# Designing a nanobody against sea star SUMO

The target is a small ubiquitin-related modifier (SUMO) from sea stars (Asteroidea), one of a family of proteins that cells attach to other proteins to regulate them. The site of interest is an acidic surface made mostly of loops, with a short helix and a little strand.

Target sequence: MSDQVGQENKPGTNEGENAKGATSTGTDSIKIKVRDEMGTEVLFKVKMSTQMRKIKEKYCEKASKNVSNIRFLFDGETISDDTTPKELQMEAEDIIEVVSSQTGGRHTPRY

The binder is a 113-residue nanobody, with three variable loops, CDR1 to CDR3, on a supporting framework.

Starting sequence: EVQLVESGGGVVQPGGSLRLSCVASRIISAESPKAWYRQTPGNQRDWLATINRYDKTAYADSVKGRFTVSRDNAKNTVYLQMNSLRPEDTALYYCRDLATDYWGQGTLVTVSS

This is the structural model for those sequences.
């Protein structure tokens, strides 16, 4: 049975005004899942403006994995470090898939 | 080798319209998410709009309501329709494939009377 790290169960919506000033002002947070090849899921609450680099780093820290050994996919496509959930149009409960890294491919010219 | 080519830039008066095109090479998935950015001299590239594989779109506040991104997957092409142009829209406009992180070389838009 896969377990969520219990510390990351922040509510999906934060309506509170005191937190609103620091959150949710046009940069709402969503809960997304990162799932490995074994089906183990880790839940993250992220701002729509958070760079994927941060999410990848947090995932690797929690899963005790080396970021250079894995690839992150959204909708079957590799995700670059410098993009954000907003740019990718992610929604709550969207899934980022983690797979074993293949050398080359996504950044290596084919020709 | 160039994997994305923008075109359609030019000089236009304030209030005018332009349509930019971005043609992706065949090694880039037509369905992968694409985005438009712009850059003025001395500044970082600003994100403007994204279209995902389901043709769902998102826009930066500065262009929402004036710019529309669309795509034609058969032509492996993404478009940026720019209406109600303002002098501050003057910039070099770039297309980016979000899956591969390839960028085009940019097309210049100048909005001036």
């Amino acid at each position: 049975m896969s377990d969520q790290v219990g510390q990351e169960n922040k509510p999906g919506t934060n309506e509170g005004e005191n937190a609103k000033g620091a959150t949710s002002t046009g940069t709402d947070s969503i809960k997304i899942k990162v799932r490995d090849e074994m089906g183990t899921e880790v839940l993250f609450k992220v701002k729509m403006s958070t760079q994927m680099r941060k999410i990848k780093e947090k995932y690797c820290e929690k899963a005790s994995k080396n970021v250079s050994n894995i690839r992150f996919l959204f909708d079957g496509e590799t995700i670059s470090d410098d993009t954000t959930p907003k740019e990718l149009q992610m929604e709550a409960e969207d899934i980022i898939e983690v797979v074993s890294s293949q050398t080359g491919g996504r950044h290596t010219p084919r020709y | 080798e160039v994997q994305l080519v923008e075109s359609g830039g030019g000089v236009v008066q304030p209030g005018g319209s332009l349509r930019l095109s971005c043609v992706a090479s065949r090694i880039i998935s037509a369905e992968s998410p694409k985005a438009w950015y712009r850059q003025t001299p001395g500044n970082q590239r600003d994100w403007l709009a994204t279209i995902n594989r389901y043709d769902k779109t998102a826009y930066a506040d500065s262009v929402k309501g004036r710019f529309t991104v669309s795509r034609d997957n058969a032509k492996n092409t993404v478009y940026l329709q720019m209406n109600s142009l303002r002098p501050e829209d003057t910039a070099l406009y770039y297309c980016r494939d979000l899956a591969t992180d390839y960028w085009g070389q940019g097309t210049l838009v100048t909005v001036s009377s």

Numbering runs sequentially along each chain, without an antibody scheme. All structures and outcomes here are computed, not measured, and reflect how a structure prediction model rates each variant's interface. Each variant is made from the running best and compared with it. At first that is the starting design, which the model cannot place on the target with confidence.

1. Upon the R96H/D101F change, the complex with the target is predicted to form less readily. CDR3 trades a positive arginine for a mostly neutral histidine, and a negative aspartate for a hydrophobic ring. Neither design has a reliable pose, and the effects of the two changes cannot be separated.

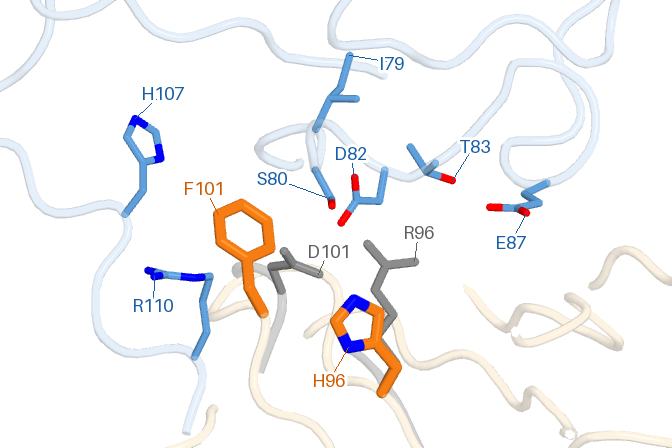
R96H/D101F near target Asp82 and Glu87, with old side chains in gray, new ones in orange and target residues in blue. These views use one predicted model apiece and draw its polar contacts as dashes; the text counts only contacts that most of the models share.

2. Model output for L98Q: impaired binding to the target. A hydrophobic CDR3 leucine becomes a polar amide of similar size. The position may prefer a nonpolar side chain, though the binder's placement is too uncertain to say what it touches.

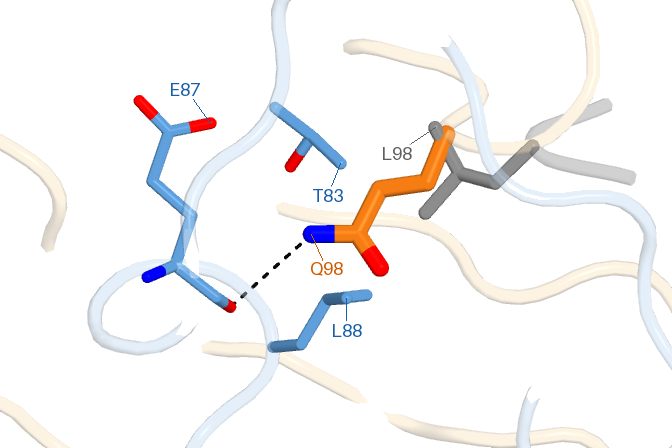
L98Q with target Thr83, Glu87 and Leu88.

3. Bottom line on N52Q/R53H: poorer predicted binding. In CDR2, an amide side chain grows by one carbon, while its neighbor loses reach and most of its positive charge. Either could be responsible, and there are no dependable contacts to decide between them.

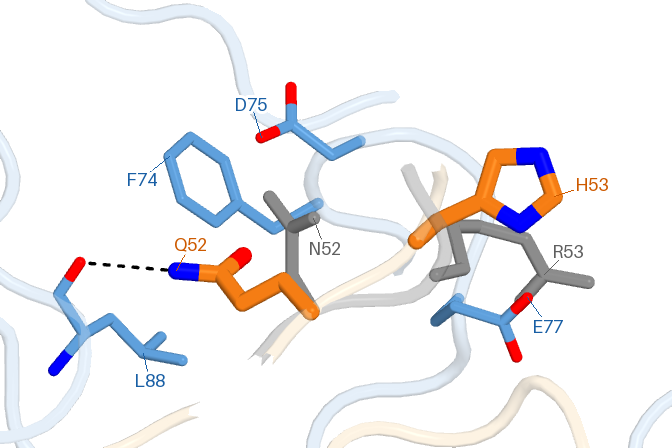
N52Q/R53H with target Asp75, Glu77 and Leu88, the old binder overlaid on the new pose.

4. The K56T variant is scored, and the computed verdict is detrimental. A long, positive lysine in CDR2 gives way to a short, neutral threonine. Losing that charge could reduce attraction to an acidic surface, but this is an inference without a settled pose behind it.

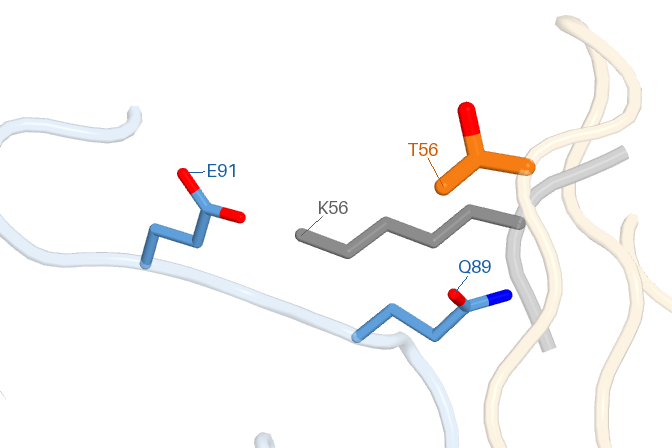
K56T with target Gln89 and Glu91.

5. Next is S32D. Predicted affinity for the target: worsened. The change puts a negative charge into CDR1, which an acidic site might repel. The model remains unsure where the binder sits, so no particular contact explains the loss.

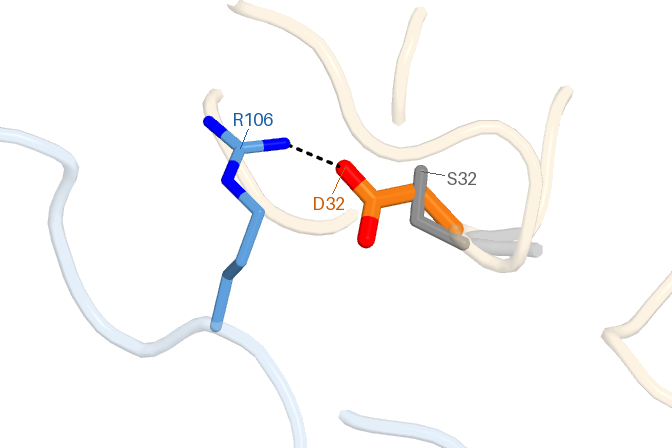
S32D with target Arg106, the old binder superimposed on the new pose.

6. With S29R, the complex is expected to form about as readily as before. CDR1 gains a large, positive side chain, yet the docking stays uncertain and Ser29 is kept. Adding positive charge just anywhere does not appear to be enough.

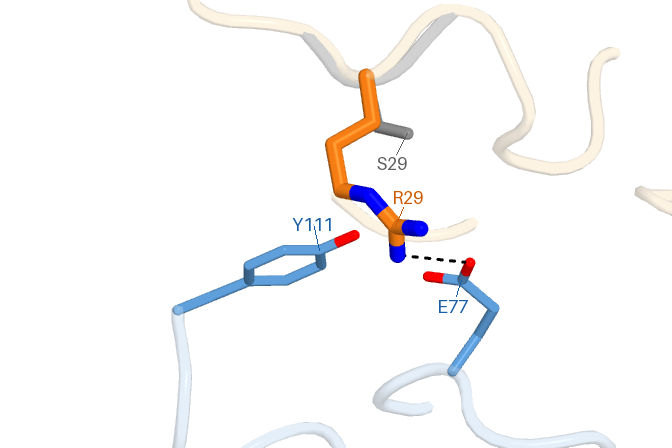
S29R with target Glu77 and Tyr111, the old binder overlaid on the new pose.

7. For R53Q, the model reports impaired binding. Glutamine keeps this CDR2 position polar but removes its charge. Because the change comes alone, it suggests that Arg53 itself is useful, although no trustworthy pose identifies a partner.

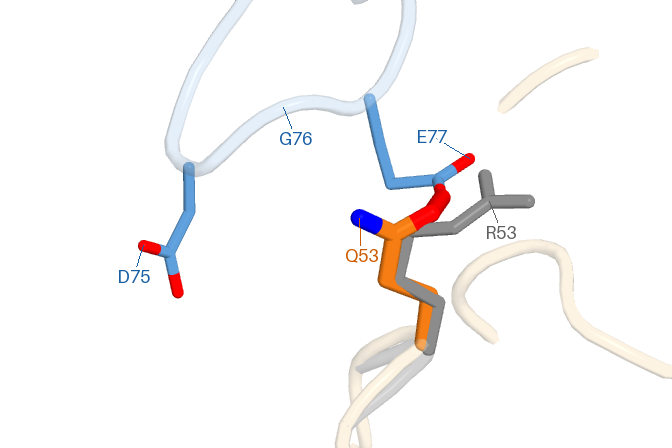
R53Q with target Asp75, Gly76 and Glu77, the old binder superimposed on the new pose.

8. The upshot of T50N/Y54V is poorer modelled binding. CDR2 exchanges a threonine for an amide and an aromatic tyrosine for a small, branched valine. With the placement unresolved and two changes made together, the cause stays open.

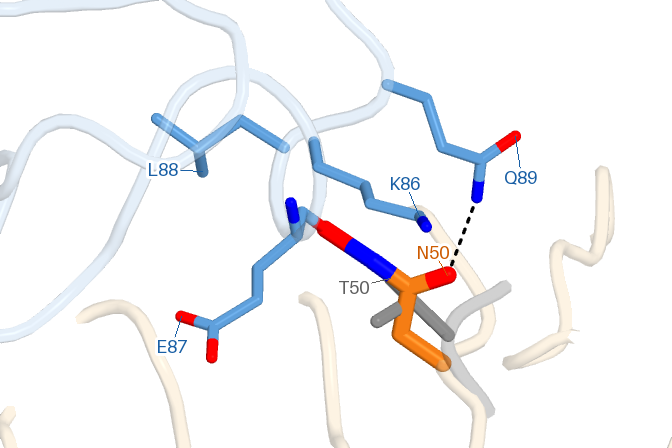
T50N with target Lys86, Glu87, Leu88 and Gln89.

9. Scoring Y54F gives a predicted verdict of inconsequential. This removes only the hydroxyl from the CDR2 tyrosine and leaves the ring. The hydroxyl therefore seems to add little, though the pose is still undetermined. Tyr54 stays in the running best.

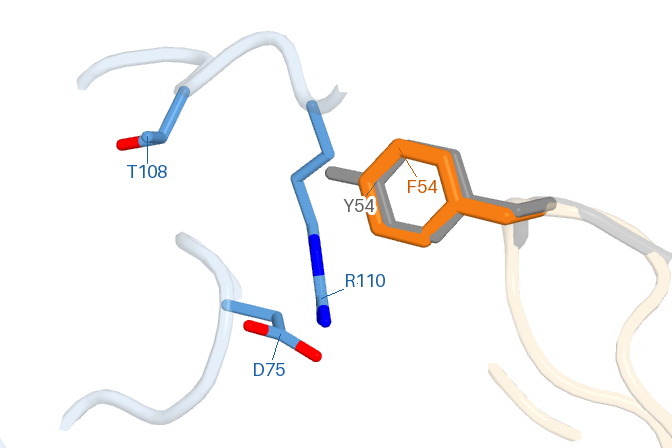
Y54F with target Asp75, Thr108 and Arg110, the old binder overlaid on the new pose.

10. Next is Y102R. Computed affinity for the target: maintained. An aromatic residue at the end of CDR3 becomes a positive one without settling the binder's position. The model shows no clear preference, and the change is not kept.

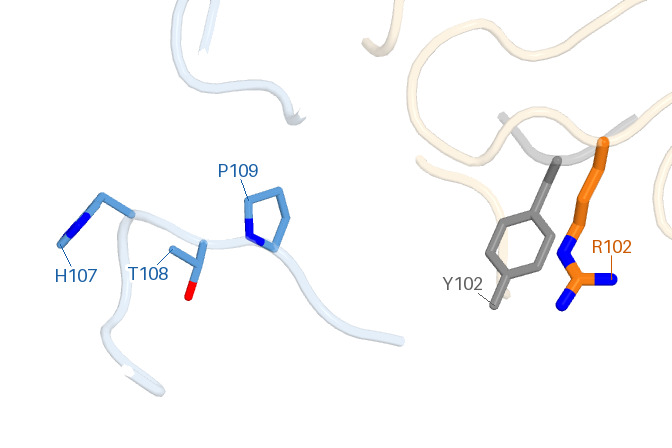
Y102R with target His107, Thr108 and Pro109.

11. After S29T, the modelled complex forms about as readily. Threonine keeps the hydroxyl and adds a methyl group, and the docking remains unclear. Serine, arginine and threonine all fare alike, suggesting that this CDR1 position matters little here. The starting design is still the running best.

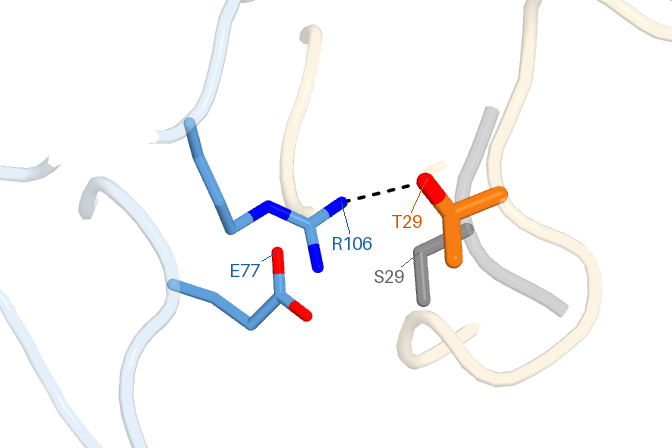
S29T with target Glu77 and Arg106.

12. Model output for A99P: improved binding to the target. The binder now has a confident pose, in which Pro99 of CDR3 rests against target Glu77. Proline's ring restricts the backbone, so it may hold the loop in a suitable shape as well as supply a contact. This variant becomes the running best.

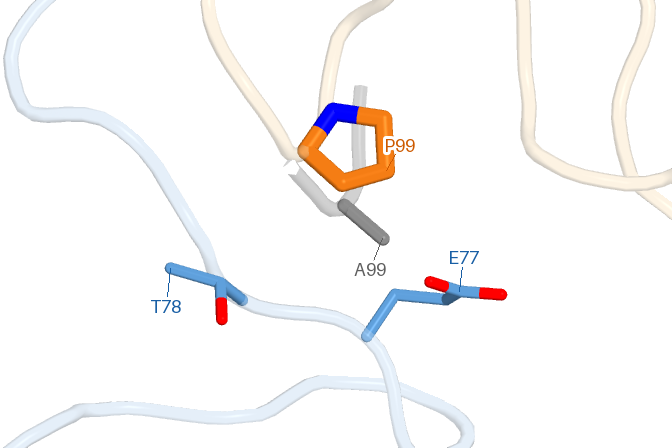
A99P with target Glu77 and Thr78.

13. Bottom line on L98Q, now alongside Pro99: poorer predicted binding. The binder's Leu98 lies against target Thr83. In a shifted pose, Gln98 touches target Thr83 and Leu88, and hydrogen bonds to the backbone of Thr78 and to both the backbone and side chain of Ser80. Those bonds may not repay the cost of taking an amide out of water, or the shift may be unfavorable. Leucine wins in both backgrounds, a reminder that extra hydrogen bonds need not make a better design.

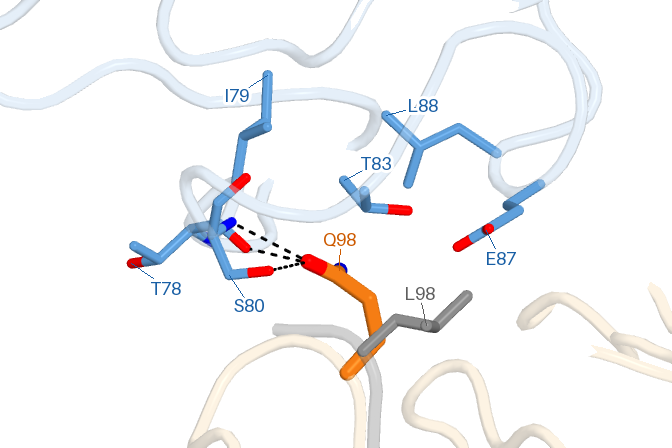
L98Q with target Thr78, Ser80, Thr83 and Leu88.

14. The K56R/D101M variant is scored, and the computed verdict is strongly detrimental. In the running best, Lys56 of CDR2 makes a salt bridge with target Glu91 and a backbone hydrogen bond to Gln89, while Asp101 of CDR3 sits near the like charge of target Asp82. Keeping the positive charge and removing the repulsion sounds harmless, yet the model can no longer place the binder reliably. The old contacts do not explain this, and either change could be at fault.

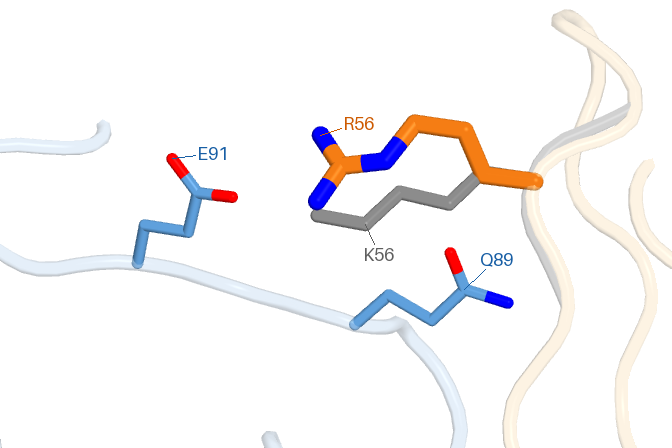
K56R with target Gln89 and Glu91, the variant overlaid on the earlier design's pose.

15. Next is A58S. Predicted affinity for the target: greatly improved. Ala58 in CDR2 already leans on target Gln89. Serine keeps that contact and adds a hydrogen bond to the same residue, so the gain plausibly comes from pairing with a polar neighbor at little cost in bulk. Ser58 joins Pro99 in the running best.

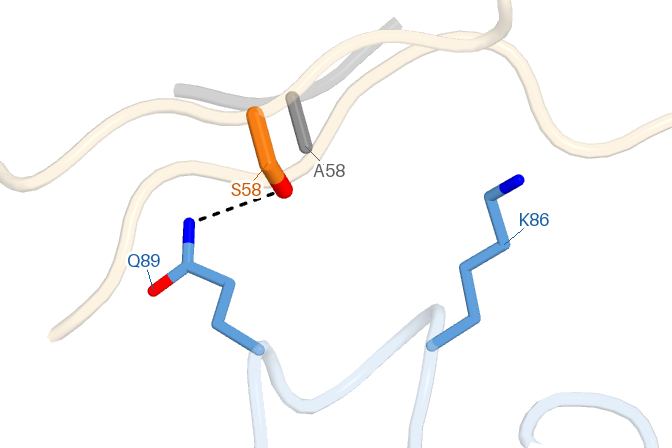
A58S with target Lys86 and Gln89.

16. Upon the K56N/S58Q change, the complex is predicted to form far less readily. Beforehand, both CDR2 residues touch and hydrogen bond to target Gln89, and Lys56 also pairs with target Glu91. Afterward, no dependable pose remains. Asparagine cannot make the salt bridge, and glutamine may be too large for position 58, but neither effect is isolated.

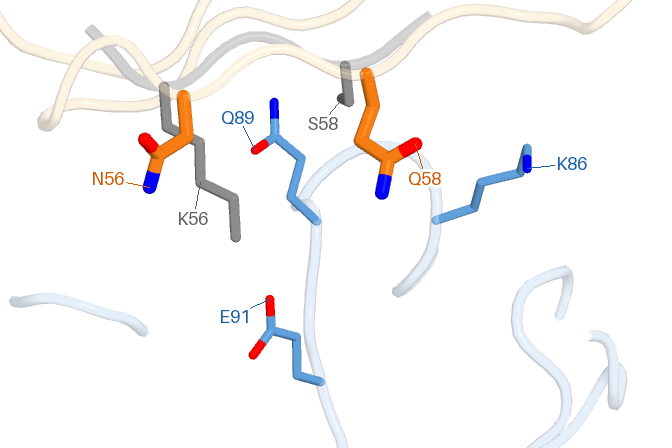
K56N/S58Q with target Lys86, Gln89 and Glu91.

17. For Y54R/S58G, the model reports improved binding. The binder's Tyr54 only grazes target Asp75, whereas Arg54 lies against Phe74 and Asp75 and forms salt bridges with Asp75, Glu91 and Asp94. Gly58 gives up serine's hydrogen bond and hardly reaches target Gln89. The pose also shifts: binder Asn52 trades its hydrogen bond to Gln89 for bonds to the target backbone at Leu88 and Gln89, binder Arg53 meets target Asp75, and binder Thr50 and Lys56 lose their backbone bonds to Gln89. Arginine's fit in the acidic cluster is a plausible reason for the gain, but glycine may help the loop move, and neither is tested alone. Both changes are kept.

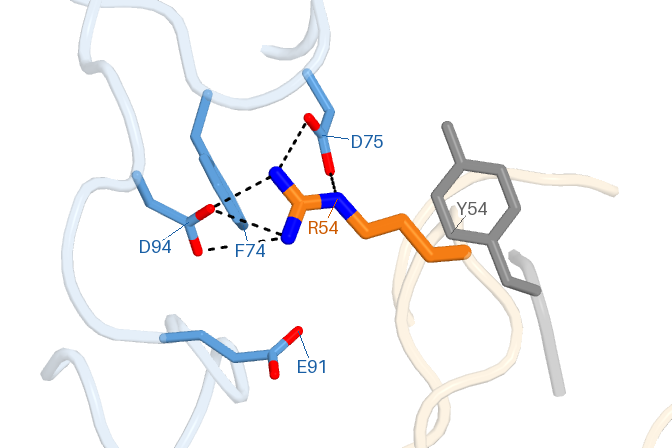
Y54R with target Phe74, Asp75, Glu91 and Asp94.

The best design overall is variant 17, which carries Y54R/A58G/A99P relative to the start. Its predicted binding is far better than the starting design's, and its interface is modelled with confidence.

Final sequence: EVQLVESGGGVVQPGGSLRLSCVASRIISAESPKAWYRQTPGNQRDWLATINRRDKTGYADSVKGRFTVSRDNAKNTVYLQMNSLRPEDTALYYCRDLPTDYWGQGTLVTVSS

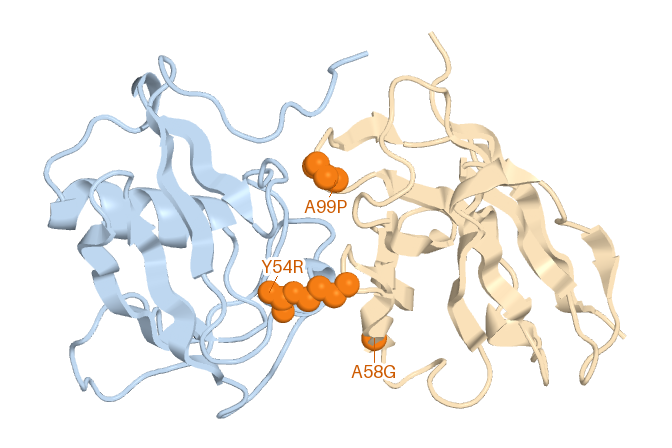
The final complex, with the target in pale blue, the binder in pale orange and the side chains that differ from the start as orange spheres.

So what does this target want? The predictions favor positive side chains in CDR2, placed where they can reach the target's acids. Binder Arg54 meets the cluster of Asp75, Glu91 and Asp94, Arg53 forms a salt bridge with target Glu77, and Lys56 lies against target Glu91 while hydrogen bonding to Gln89. Location seems to matter, since arginine at binder position 29 or 102 makes no clear difference to the starting design.

Around those charges, the favored design uses compact residues. Binder Thr50 and Asn52 hydrogen bond to the target backbone from Glu87 to Gln89. Binder position 58 appears to suit something small: serine does far better than alanine, while glycine is supported only together with Arg54.

In CDR3, the predictions favor proline at 99, against target Glu77, and a nonpolar leucine at 98, against target Leu88. Target Glu87 takes a salt bridge from binder Arg96, a hydrogen bond from framework Tyr37 and packing from framework Trp47, although none of these three is tested alone.

The predictions argue against neutralizing binder Arg53 or Lys56, adding an acid at 32, or putting glutamine at 98. The largest losses come from K56R/D101M and K56N/S58Q, so keeping lysine at 56 is the cautious choice. Binder Asp101 remains close to target Asp82, but it also hydrogen bonds to target Ser80, and both paired changes that replace it fare worse, so nothing here shows that removing it would help.